The target was an MPN domain-containing protein from Sphingomonadales; the sequence used may be a single domain of it.

Target sequence: MRLAIPAGVPTPSTAGTQSGQRNHMHLNAMLLYLREQIFAHGGGNEHLHAIFLDADRGFLADRRIVSGNGTALALRMRALFTMALQIGSRSLIVAHNHPSGDCRPSVHDIAATRRMAAIAAALDIELLDHIIITPDRAYSMRAGGDL

The starting design was an antibody Fv, a heavy-chain variable domain paired with a light-chain variable domain.

Starting design: VH: EVQLVQSGAEVKKPGASVKVSCKASGYDILQSIMYWVRQAPGQGLEWIGEIIIVFNYRNFNEKFKSRATLTVDTSTSTAYLELSSLRSEDTAVYYCARLSGFSYWGQGTLVTVSS VL: DIQMTQSPSSLSASVGDRVTITCKASQNIDDDLAWFQQKPGKAPKGLIYSASNLQSGVPSRFSGSGSGTDFTLTISSLQPEDFATYYCQQNTLLSSTFGQGTKVEIK

Computed backbone of the complex, before any changes:
């Protein structure tokens, strides 16, 4: 299961870009970057990684949102949005891994994604996508219709 | 295996520029952050800046922001640091590094700035 | 910027000693802390990433602990090859900073 076609999935903006296939190649490069960040800490625990963007989708920062096994959803949401407000973020892309290696979203993943989007919108922040990543695959909540 | 191989030592006069190269192998340079760090003789490690090529993003220590340029040639998997308006206090060993998770460092490039 | 303060600046120890080096961040960095070893004339070498994870090929006598603002590198039984300078490094939001270093010398 690979990430769906990027034409409907927003990605961070770049400056001085080349023509043609840039958007597709840029999304794949974003996935490679996210895999590097998430799996640098091992795949045995669930890690949440966030890319914080400005109003023009310019990159502001990225960060691993600290979560361990059993970390409550509310604690991760609080950490994520505390950071977003501190940075002045206007849009977010988030990603997490499944230790099982299966990138299919659970019912809980979908519910959490939708709650995250609702909280973001209330803070005038757009959740652009939530991506489930494994070492060789990815699932986009937006492309899959779950966001 | 990840390797970072840097260009050789340089001797420069004050006011000149230097361009240090860092060739990456064993991974895709697009998927990682490249850090640049220097170390003056007898001193600690000093962060110069970083580049995230996939985001066209560069971030610099304020001390170097007006004089440092970071680029990547993806076709040769080579990162570059250029430092202009050199002064004698810029004499240092310059390192490229990948510091996410497992760390990998280049061997260092000695830049000597003297009259 | 996040300031990283190492203690001590230097220490003298004998082979076989337990050595403890601390690193304090000026604000919360969660576990985004790495430890490096540097010998004279050599590039730094990674020891610990994400506060407590041993890099491949690093001897098990090295360990890291801590989260938030207070971090510790421990060498359980110092060996002759461990006499070096040790650096902590944080790499969070908007900057990357190193501690000033801790030189471990033979007693």
């Amino acid at each position: 299961m690979r990430l769906a076609i990027p034409a409907g999935v927003p990605t961070p903006s770049t400056a001085g870009t080349q023509s043609g296939q840039r958007n597709h190649m840029h999304l794949n490069a974003m996935l490679l970057y996210l895999r590097e960040q998430i799996f640098a800490h091992g795949g045995g625990n669930e890690h949440l990684h966030a890319i914080f963007l400005d109003a023009d989708r310019g990159f502001l920062a990225d960060r691993r949102i600290v979560s361990g096994n059993g970390t409550a959803l509310a604690l991760r949401m609080r950490a994520l949005f505390t950071m977003a407000l501190q940075i002045g973020s206007r849009s977010l892309i988030v990603a997490h891994n499944h230790p099982s290696g299966d990138c299919r979203p659970s019912v809980h993943d979908i519910a959490a994604t939708r709650r995250m989007a609702a909280i973001a919108a209330a803070l005038d922040i757009e959740l652009l996508d939530h991506i489930i990543i494994t070492p060789d695959r990815a699932y986009s909540m937006r492309a899959g219709g779950d966001l | 295996e990840v390797q970072l191989v840097q260009s050789g030592a340089e001797v420069k006069k004050p006011g000149a520029s230097v361009k240090v190269s860092c060739k990456a192998s064993g991974y895709d340079i697009l998927q990682s952050i490249m850090y640049w760090v220097r170390q003056a003789p007898g001193q600690g490690l000093e962060w110069i800046g970083e580049i995230i090529i996939v985001f066209n993003y560069r971030n610099f220590n304020e001390k170097f922001k007006s004089r440092a340029t970071l680029t990547v040639d993806t076709s040769t998997s080579t990162a570059y640091l250029e430092l202009s308006s050199l002064r004698s206090e810029d004499t240092a060993v310059y390192y490229c590094a990948r510091l996410s998770g497992f760390s990998y460092w280049g061997q260092g490039t000695l830049v000597t700035v003297s009259s | 910027d996040i300031q990283m303060t190492q203690s001590p600046s230097s220490l003298s120890a004998s082979v076989g000693d337990r050595v403890t080096i601390t690193c304090k961040a000026s604000q919360n960095i969660d576990d985004d802390l790495a430890w490096f070893q540097q010998k004279p004339g050599k590039a730094p070498k990674g020891l610990i990433y994400s506060a407590s994870n041993l890099q491949s090929g690093v001897p098990s006598r090295f360990s890291g602990s801590g989260s938030g603002t207070d971090f510790t590198l421990t060498i359980s039984s110092l060996q002759p090859e461990d006499f070096a300078t040790y650096y902590c490094q944080q790499n969070t939001l908007l900057s990357s900073t190193f501690g000033q270093g801790t030189k471990v010398e033979i007693k």

Residues are numbered sequentially along each chain. The heavy chain lay mainly against a target helix. Its Phe55 sat in a greasy patch formed by target Pro12, Tyr33, Ile51 and Phe59, with Ile52, Val54 and Tyr57 alongside, while Gln31 rested on Leu32 and Arg98 formed a salt bridge with Glu36. The light chain covered a more basic strand: Asp30 paired with target Arg63, and Asp31 and Asp32 with Arg64. Light-chain Ser50 hydrogen-bonded to His41, Leu93 lay on Arg63 and Ile87, and Leu94 lay on Ala61.

Structures and outcomes alike were computed: each verdict reflects how a structure prediction model rated the interface, not a laboratory measurement. Each design was compared with the best one so far, called here the parent sequence.

## Light-chain Leu94→Lys

The first mutation, light-chain Leu94→Lys, replaced a greasy side chain in CDR-L3 that rested on target Ala61. With it, the hold of the binder on the target was predicted to tighten, and this design became the parent sequence. Lys94 itself made only marginal contact, with target Ile87. Elsewhere, light-chain Tyr49 came to rest on His41, while the hydrogen bond from light-chain Ser50 to His41 was lost. These contacts do not clearly explain the gain.

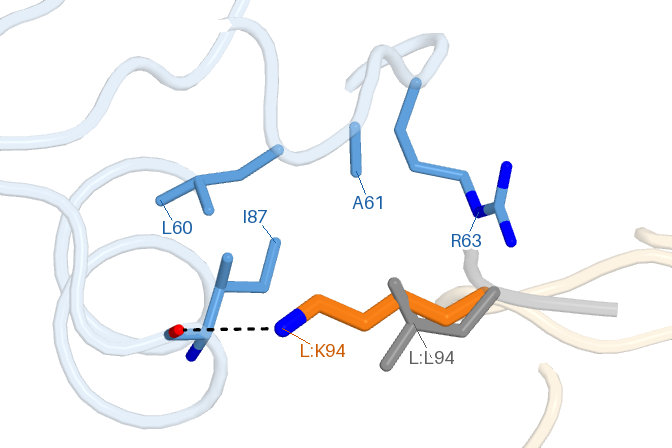
Light-chain Leu94→Lys, with the old side chain in gray, the new one in orange and target residues Leu60, Ala61, Arg63 and Ile87 in blue. In every panel, a dashed line is a polar contact in that particular model; the text goes by what most predictions agree on, which may be fewer bonds.

## Heavy-chain Gln31→Trp + Phe55→Met

This design combined two heavy-chain mutations, Gln31→Trp in CDR-H1 and Phe55→Met in CDR-H2. Gln31 lay against target Leu32, and Phe55 now touched Pro12, Met25, Tyr33 and Phe59. When both were applied, contact with the target was expected to weaken severely, so the parent sequence was kept. The model did not settle on a reliable placement for the binder, leaving no trustworthy new contacts to read. Phe55→Met removed an aromatic ring and Gln31→Trp added bulk, but the pair cannot show which mattered.

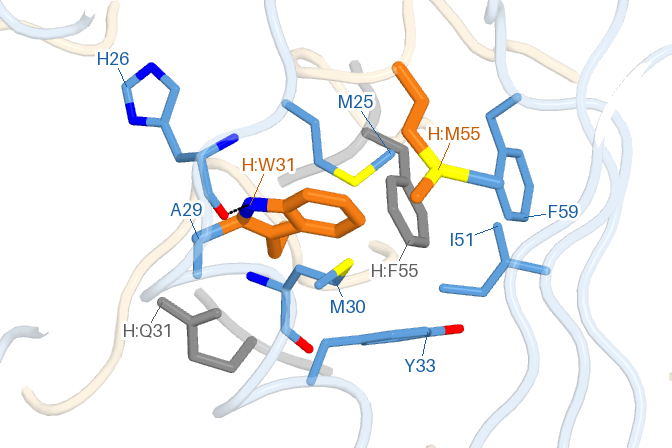
Heavy-chain Gln31→Trp and Phe55→Met, with target residues including Met25, Ala29, Tyr33 and Phe59.

## Light-chain Asp31→Trp

Light-chain Asp31, in CDR-L1, formed a salt bridge with target Arg64; Asp31→Trp replaced its negative charge with a large, neutral aromatic side chain. The modelled interface was likely worse than that of the parent sequence, which stayed in place. Trp31 rested on target Val66 instead. Heavy-chain Ser100 gained a hydrogen bond to Glu36, but light-chain Ser50 lost one to Arg64. The likeliest reason is the loss of charge pairing with Arg64, which contact with Val66 did not make up for.

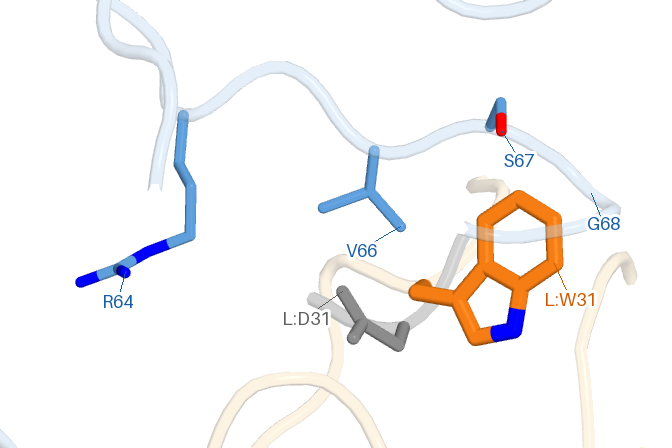
Light-chain Asp31→Trp, with target residues Arg64, Val66, Ser67 and Gly68.

## Heavy-chain Phe55→Ser

Heavy-chain Phe55→Ser tested the CDR-H2 aromatic by itself, exchanging a ring in contact with target Pro12, Met25, Tyr33 and Phe59 for a small, polar side chain. As for this mutation, the binder ended up binding far worse by prediction, and the parent sequence was unchanged. No dependable arrangement of the complex emerged, so Ser55 cannot be assigned contacts. Serine is probably too small and too polar to fill the space that Phe55 occupied among greasy target residues.

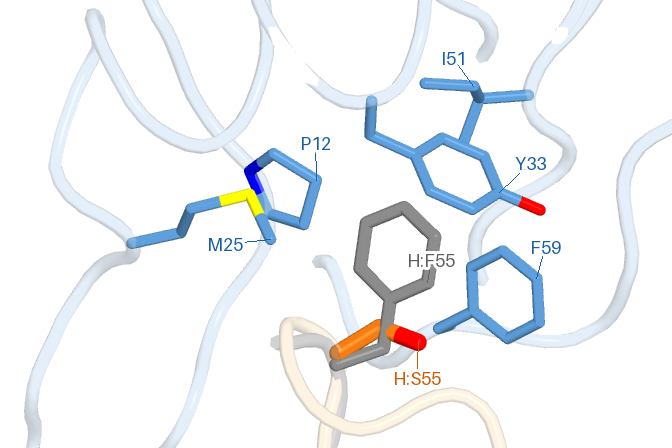
Heavy-chain Phe55→Ser, laid onto the earlier design's pose, with target residues Pro12, Met25, Tyr33, Ile51 and Phe59.

## Heavy-chain Phe55→Arg

The same heavy-chain position was next given a long, positively charged side chain, Phe55→Arg, again in place of a ring resting on target Pro12, Met25, Tyr33 and Phe59. Introducing it into the binder was predicted to decrease its affinity for the target greatly, and the design was not carried forward. The binding arrangement could not be modelled with confidence. Arginine has size enough, so a plausible reason is its charge, which suits these mostly nonpolar surroundings poorly.

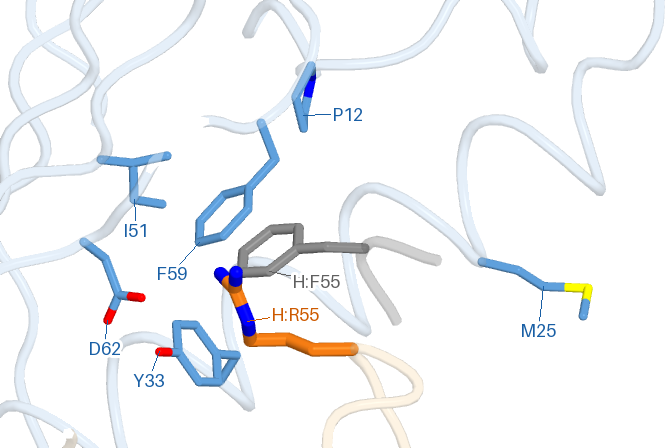
Heavy-chain Phe55→Arg, with target residues Pro12, Met25, Tyr33, Ile51, Phe59 and Asp62.

## Heavy-chain Ile33→Leu + Arg98→Lys

Two conservative heavy-chain mutations were made together. Ile33, in CDR-H1, made slight contact with target Tyr33, and Arg98, in CDR-H3, formed a salt bridge with Glu36. With Ile33→Leu + Arg98→Lys, the hold of the binder on the target was predicted to be about the same, and the parent sequence was retained. Leu33 still grazed Tyr33 and Lys98 kept the salt bridge, although heavy-chain Phe55 lost its contact with Pro12. The result fits the chemistry: one mutation preserved a greasy side chain, the other a positive charge.

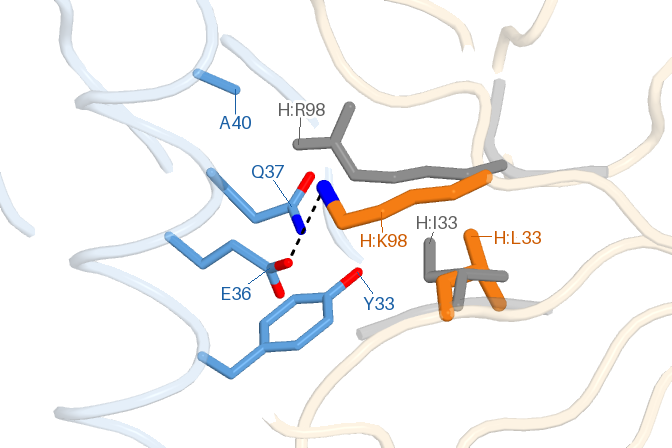
Heavy-chain Ile33→Leu and Arg98→Lys, with target residues Tyr33, Glu36, Gln37 and Ala40.

## Heavy-chain Ile52→Trp

Heavy-chain Ile52, in CDR-H2, lay against target Tyr33 and Phe59, and Ile52→Trp put a much larger side chain there. When this mutation was applied, contact with the target was expected to weaken drastically, so the parent sequence remained. The model gave no reliable position for Trp52. Since tryptophan is also greasy, its extra bulk is the more likely problem, though without a trustworthy structure this remains an inference.

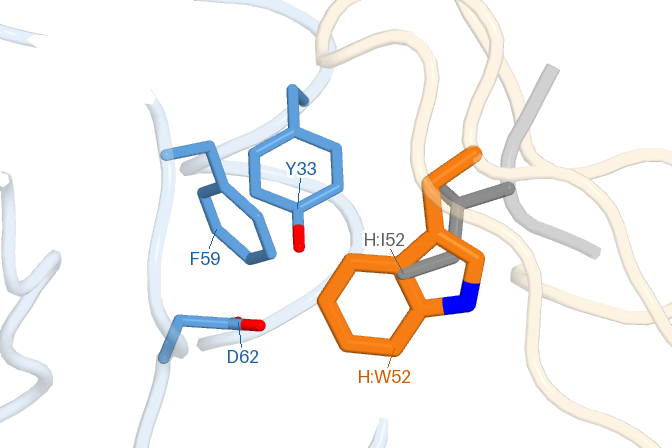
Heavy-chain Ile52→Trp, with target residues Tyr33, Phe59 and Asp62.

## Heavy-chain Phe55→Asp

Heavy-chain Phe55→Asp brought a negative charge to the position that touched target Pro12, Met25, Tyr33 and Phe59. The computed interface was likely far worse than that of the parent sequence, which was kept. Once more, the complex had no well-defined arrangement from which to read contacts. Aspartate is both small and charged, and so probably a poor partner for this largely nonpolar patch.

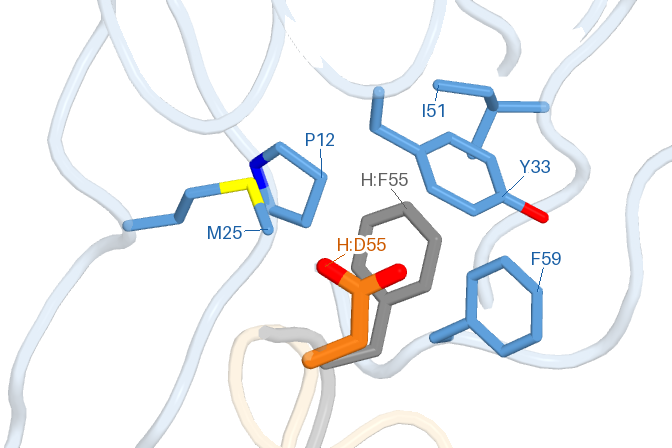
Heavy-chain Phe55→Asp, laid onto the earlier design's pose, with target residues Pro12, Met25, Tyr33, Ile51 and Phe59.

## Heavy-chain Ser32→Glu

Heavy-chain Ser32, in CDR-H1, made only slight contact with target Glu36, and Ser32→Glu gave it a longer, negatively charged side chain. As for this mutation, the binder ended up binding worse by prediction, and the design was set aside. Glu32 made fuller contact with Glu36, but that brought two negative charges close together. Their repulsion is the probable reason.

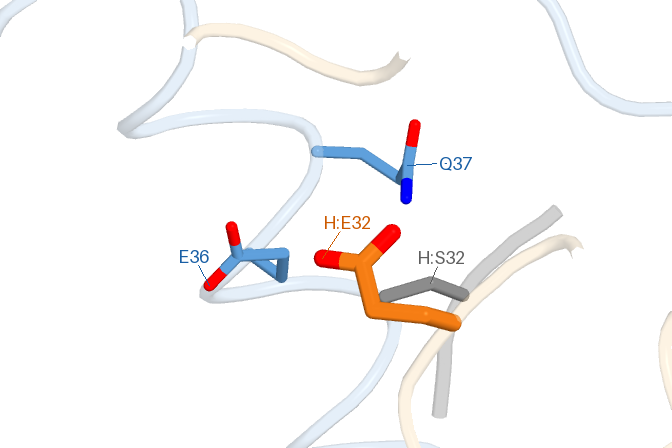
Heavy-chain Ser32→Glu, with target residues Glu36 and Gln37.

## Heavy-chain Phe55→Tyr

Heavy-chain Phe55→Tyr was the closest substitution tried at this position: it kept the aromatic ring that met target Pro12, Met25, Tyr33 and Phe59, adding only a hydroxyl group. Introducing it was nevertheless predicted to decrease the affinity of the binder greatly, and the parent sequence stood. The model again failed to place the binder convincingly. The added hydroxyl may be too polar, or slightly too large, for the space, but the contacts cannot settle which.

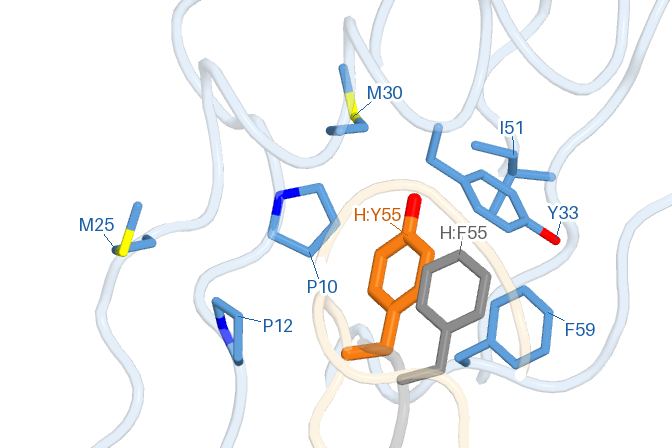
Heavy-chain Phe55→Tyr, with target residues including Pro12, Met25, Tyr33, Ile51 and Phe59.

## Heavy-chain Gln31→Glu + Gly101→Arg

This design paired heavy-chain Gln31→Glu, at the CDR-H1 residue resting on target Leu32, with Gly101→Arg, at a CDR-H3 residue that scarcely reached His41. With both, the hold of the binder on the target was predicted to tighten, and the design became the new parent sequence. The binder shifted on the target. Glu31 stayed on Leu32 but sat near the like-charged Glu36, while Arg101 lay against Phe39 and Ala40. Light-chain Asp32 gained a salt bridge with Arg64, Tyr49 moved onto Ala40, and Ser50 exchanged a hydrogen bond to Arg64 for one to the backbone of Ala40. The larger reach of Arg101 may have helped, but the two mutations were not separated.

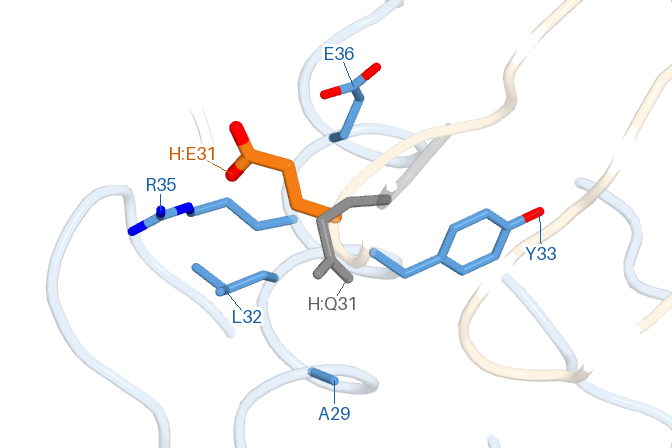
Heavy-chain Gln31→Glu, with target residues Ala29, Leu32, Tyr33, Arg35 and Glu36.

## Heavy-chain Tyr57→His

Heavy-chain Tyr57, in CDR-H2, rested on target Phe59, and Tyr57→His put a smaller aromatic side chain there. When this mutation was applied, contact with the target was expected to strengthen greatly, and the design replaced the parent sequence. His57 still lay on Phe59. Around it, heavy-chain Phe102 took over from Ser100 in resting on Glu36, and light-chain Lys94 settled against Arg63. Retained aromaticity fits the preserved contact, but nothing in these modest changes accounts for so large a gain.

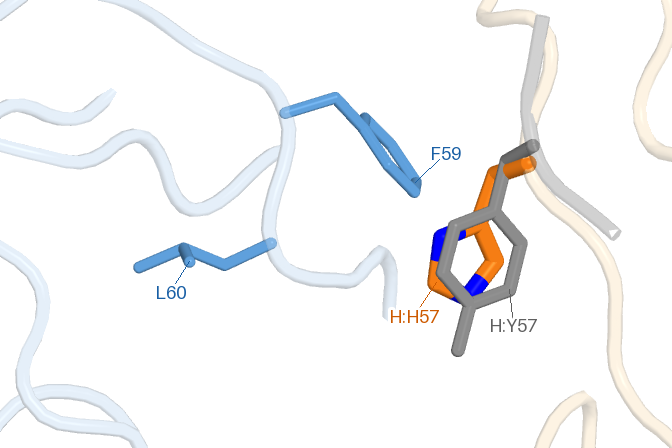
Heavy-chain Tyr57→His, with target residues Phe59 and Leu60.

## Heavy-chain Leu30→Val

Heavy-chain Leu30, in CDR-H1, lay on target Ala29, and Leu30→Val shortened it while keeping it greasy. The modelled interface was likely about equal to that of the parent sequence, which was not replaced. Val30 kept the contact with Ala29. This small target side chain probably asks little more than a nonpolar neighbor.

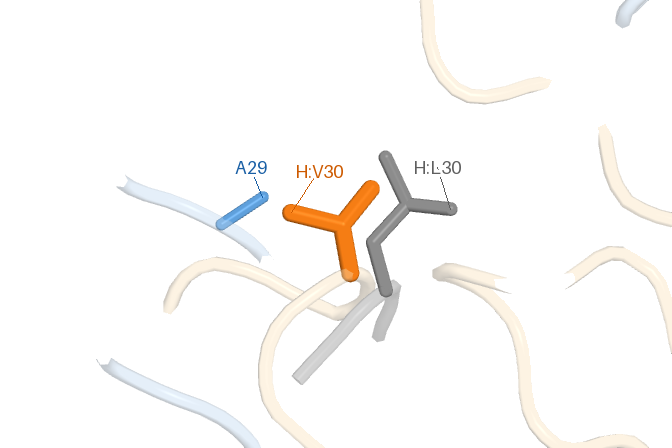
Heavy-chain Leu30→Val, with target residue Ala29.

## Heavy-chain Glu31→Lys + light-chain Lys94→Asp

This design reversed the charge at two positions, one on each chain. Heavy-chain Glu31 lay on target Leu32 near the like-charged Glu36; light-chain Lys94 lay on the like-charged Arg63. As for Glu31→Lys + Lys94→Asp, the binder ended up binding far worse by prediction, and the parent sequence was kept. No credible placement was obtained. Simple charge pairing would have favored both mutations, so it does not explain the result, nor can the loss be assigned to either one.

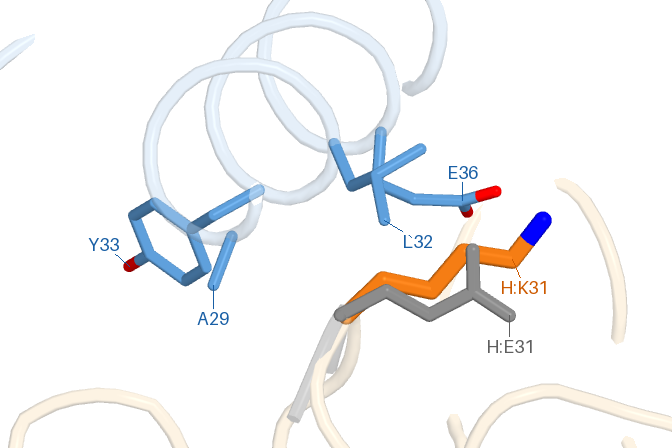
Heavy-chain Glu31→Lys, with target residues Ala29, Leu32, Tyr33 and Glu36.

## Light-chain Asp30→Glu

Light-chain Asp30, in CDR-L1, now rested on target Val66, and Asp30→Glu lengthened it without changing its charge. Introducing this mutation was predicted to leave the affinity of the binder about the same, so the parent sequence remained. Glu30 also rested on Val66. The shared charge and similar contact fit the small effect.

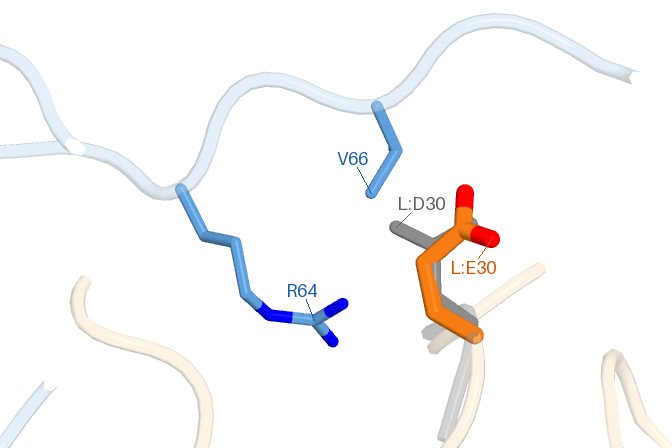
Light-chain Asp30→Glu, with target residues Arg64 and Val66.

## What this target wants from a binder

The best design overall was the one that introduced heavy-chain Tyr57→His. It also carried light-chain Leu94→Lys and heavy-chain Gln31→Glu + Gly101→Arg, and was predicted to bind far better than the starting design.

Final design: VH: EVQLVQSGAEVKKPGASVKVSCKASGYDILESIMYWVRQAPGQGLEWIGEIIIVFNHRNFNEKFKSRATLTVDTSTSTAYLELSSLRSEDTAVYYCARLSRFSYWGQGTLVTVSS VL: DIQMTQSPSSLSASVGDRVTITCKASQNIDDDLAWFQQKPGKAPKGLIYSASNLQSGVPSRFSGSGSGTDFTLTISSLQPEDFATYYCQQNTLKSSTFGQGTKVEIK

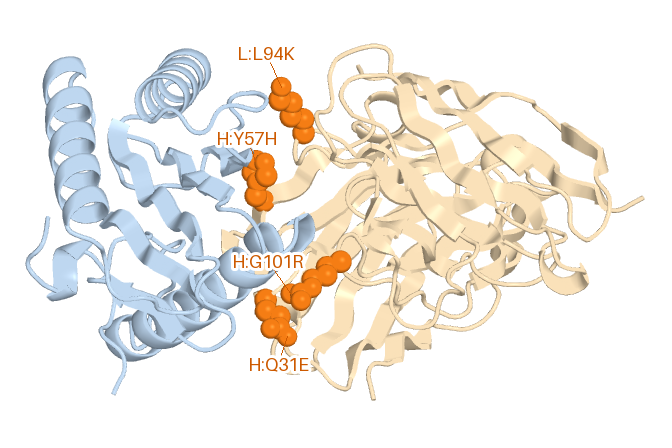
The whole final complex, with the target in pale blue, the binder in pale orange and the side chains that differ from the starting design as orange spheres.

The predictions favor a heavy chain anchored by nonpolar side chains against target Tyr33 and Phe59. Phe55 is the strictest position: serine, arginine, aspartate and even tyrosine each led to a large predicted loss, as did methionine in a paired design. Ile52 should not be enlarged to tryptophan. At position 57, histidine was strongly favored over tyrosine, while position 30 accepted either leucine or valine.

Near target Glu36, a positive charge at heavy-chain position 98 is favored, with lysine apparently able to stand in for arginine, although it was tested alongside Ile33→Leu. A negative charge at position 32 is best avoided. That rule does not extend simply to position 31, where glutamate belonged to an improved pair and lysine to a failed one. Arg101 offers useful reach toward Phe39 and Ala40, but its own contribution is unproven.

On the light chain, the predictions favor keeping Asp31 to pair with target Arg64, with Asp32 making a similar salt bridge in the final design. Position 30 tolerates either acid. Lysine is favored over leucine at position 94, despite nearby Arg63; aspartate there appeared only in a failed pair, so its own effect remains open.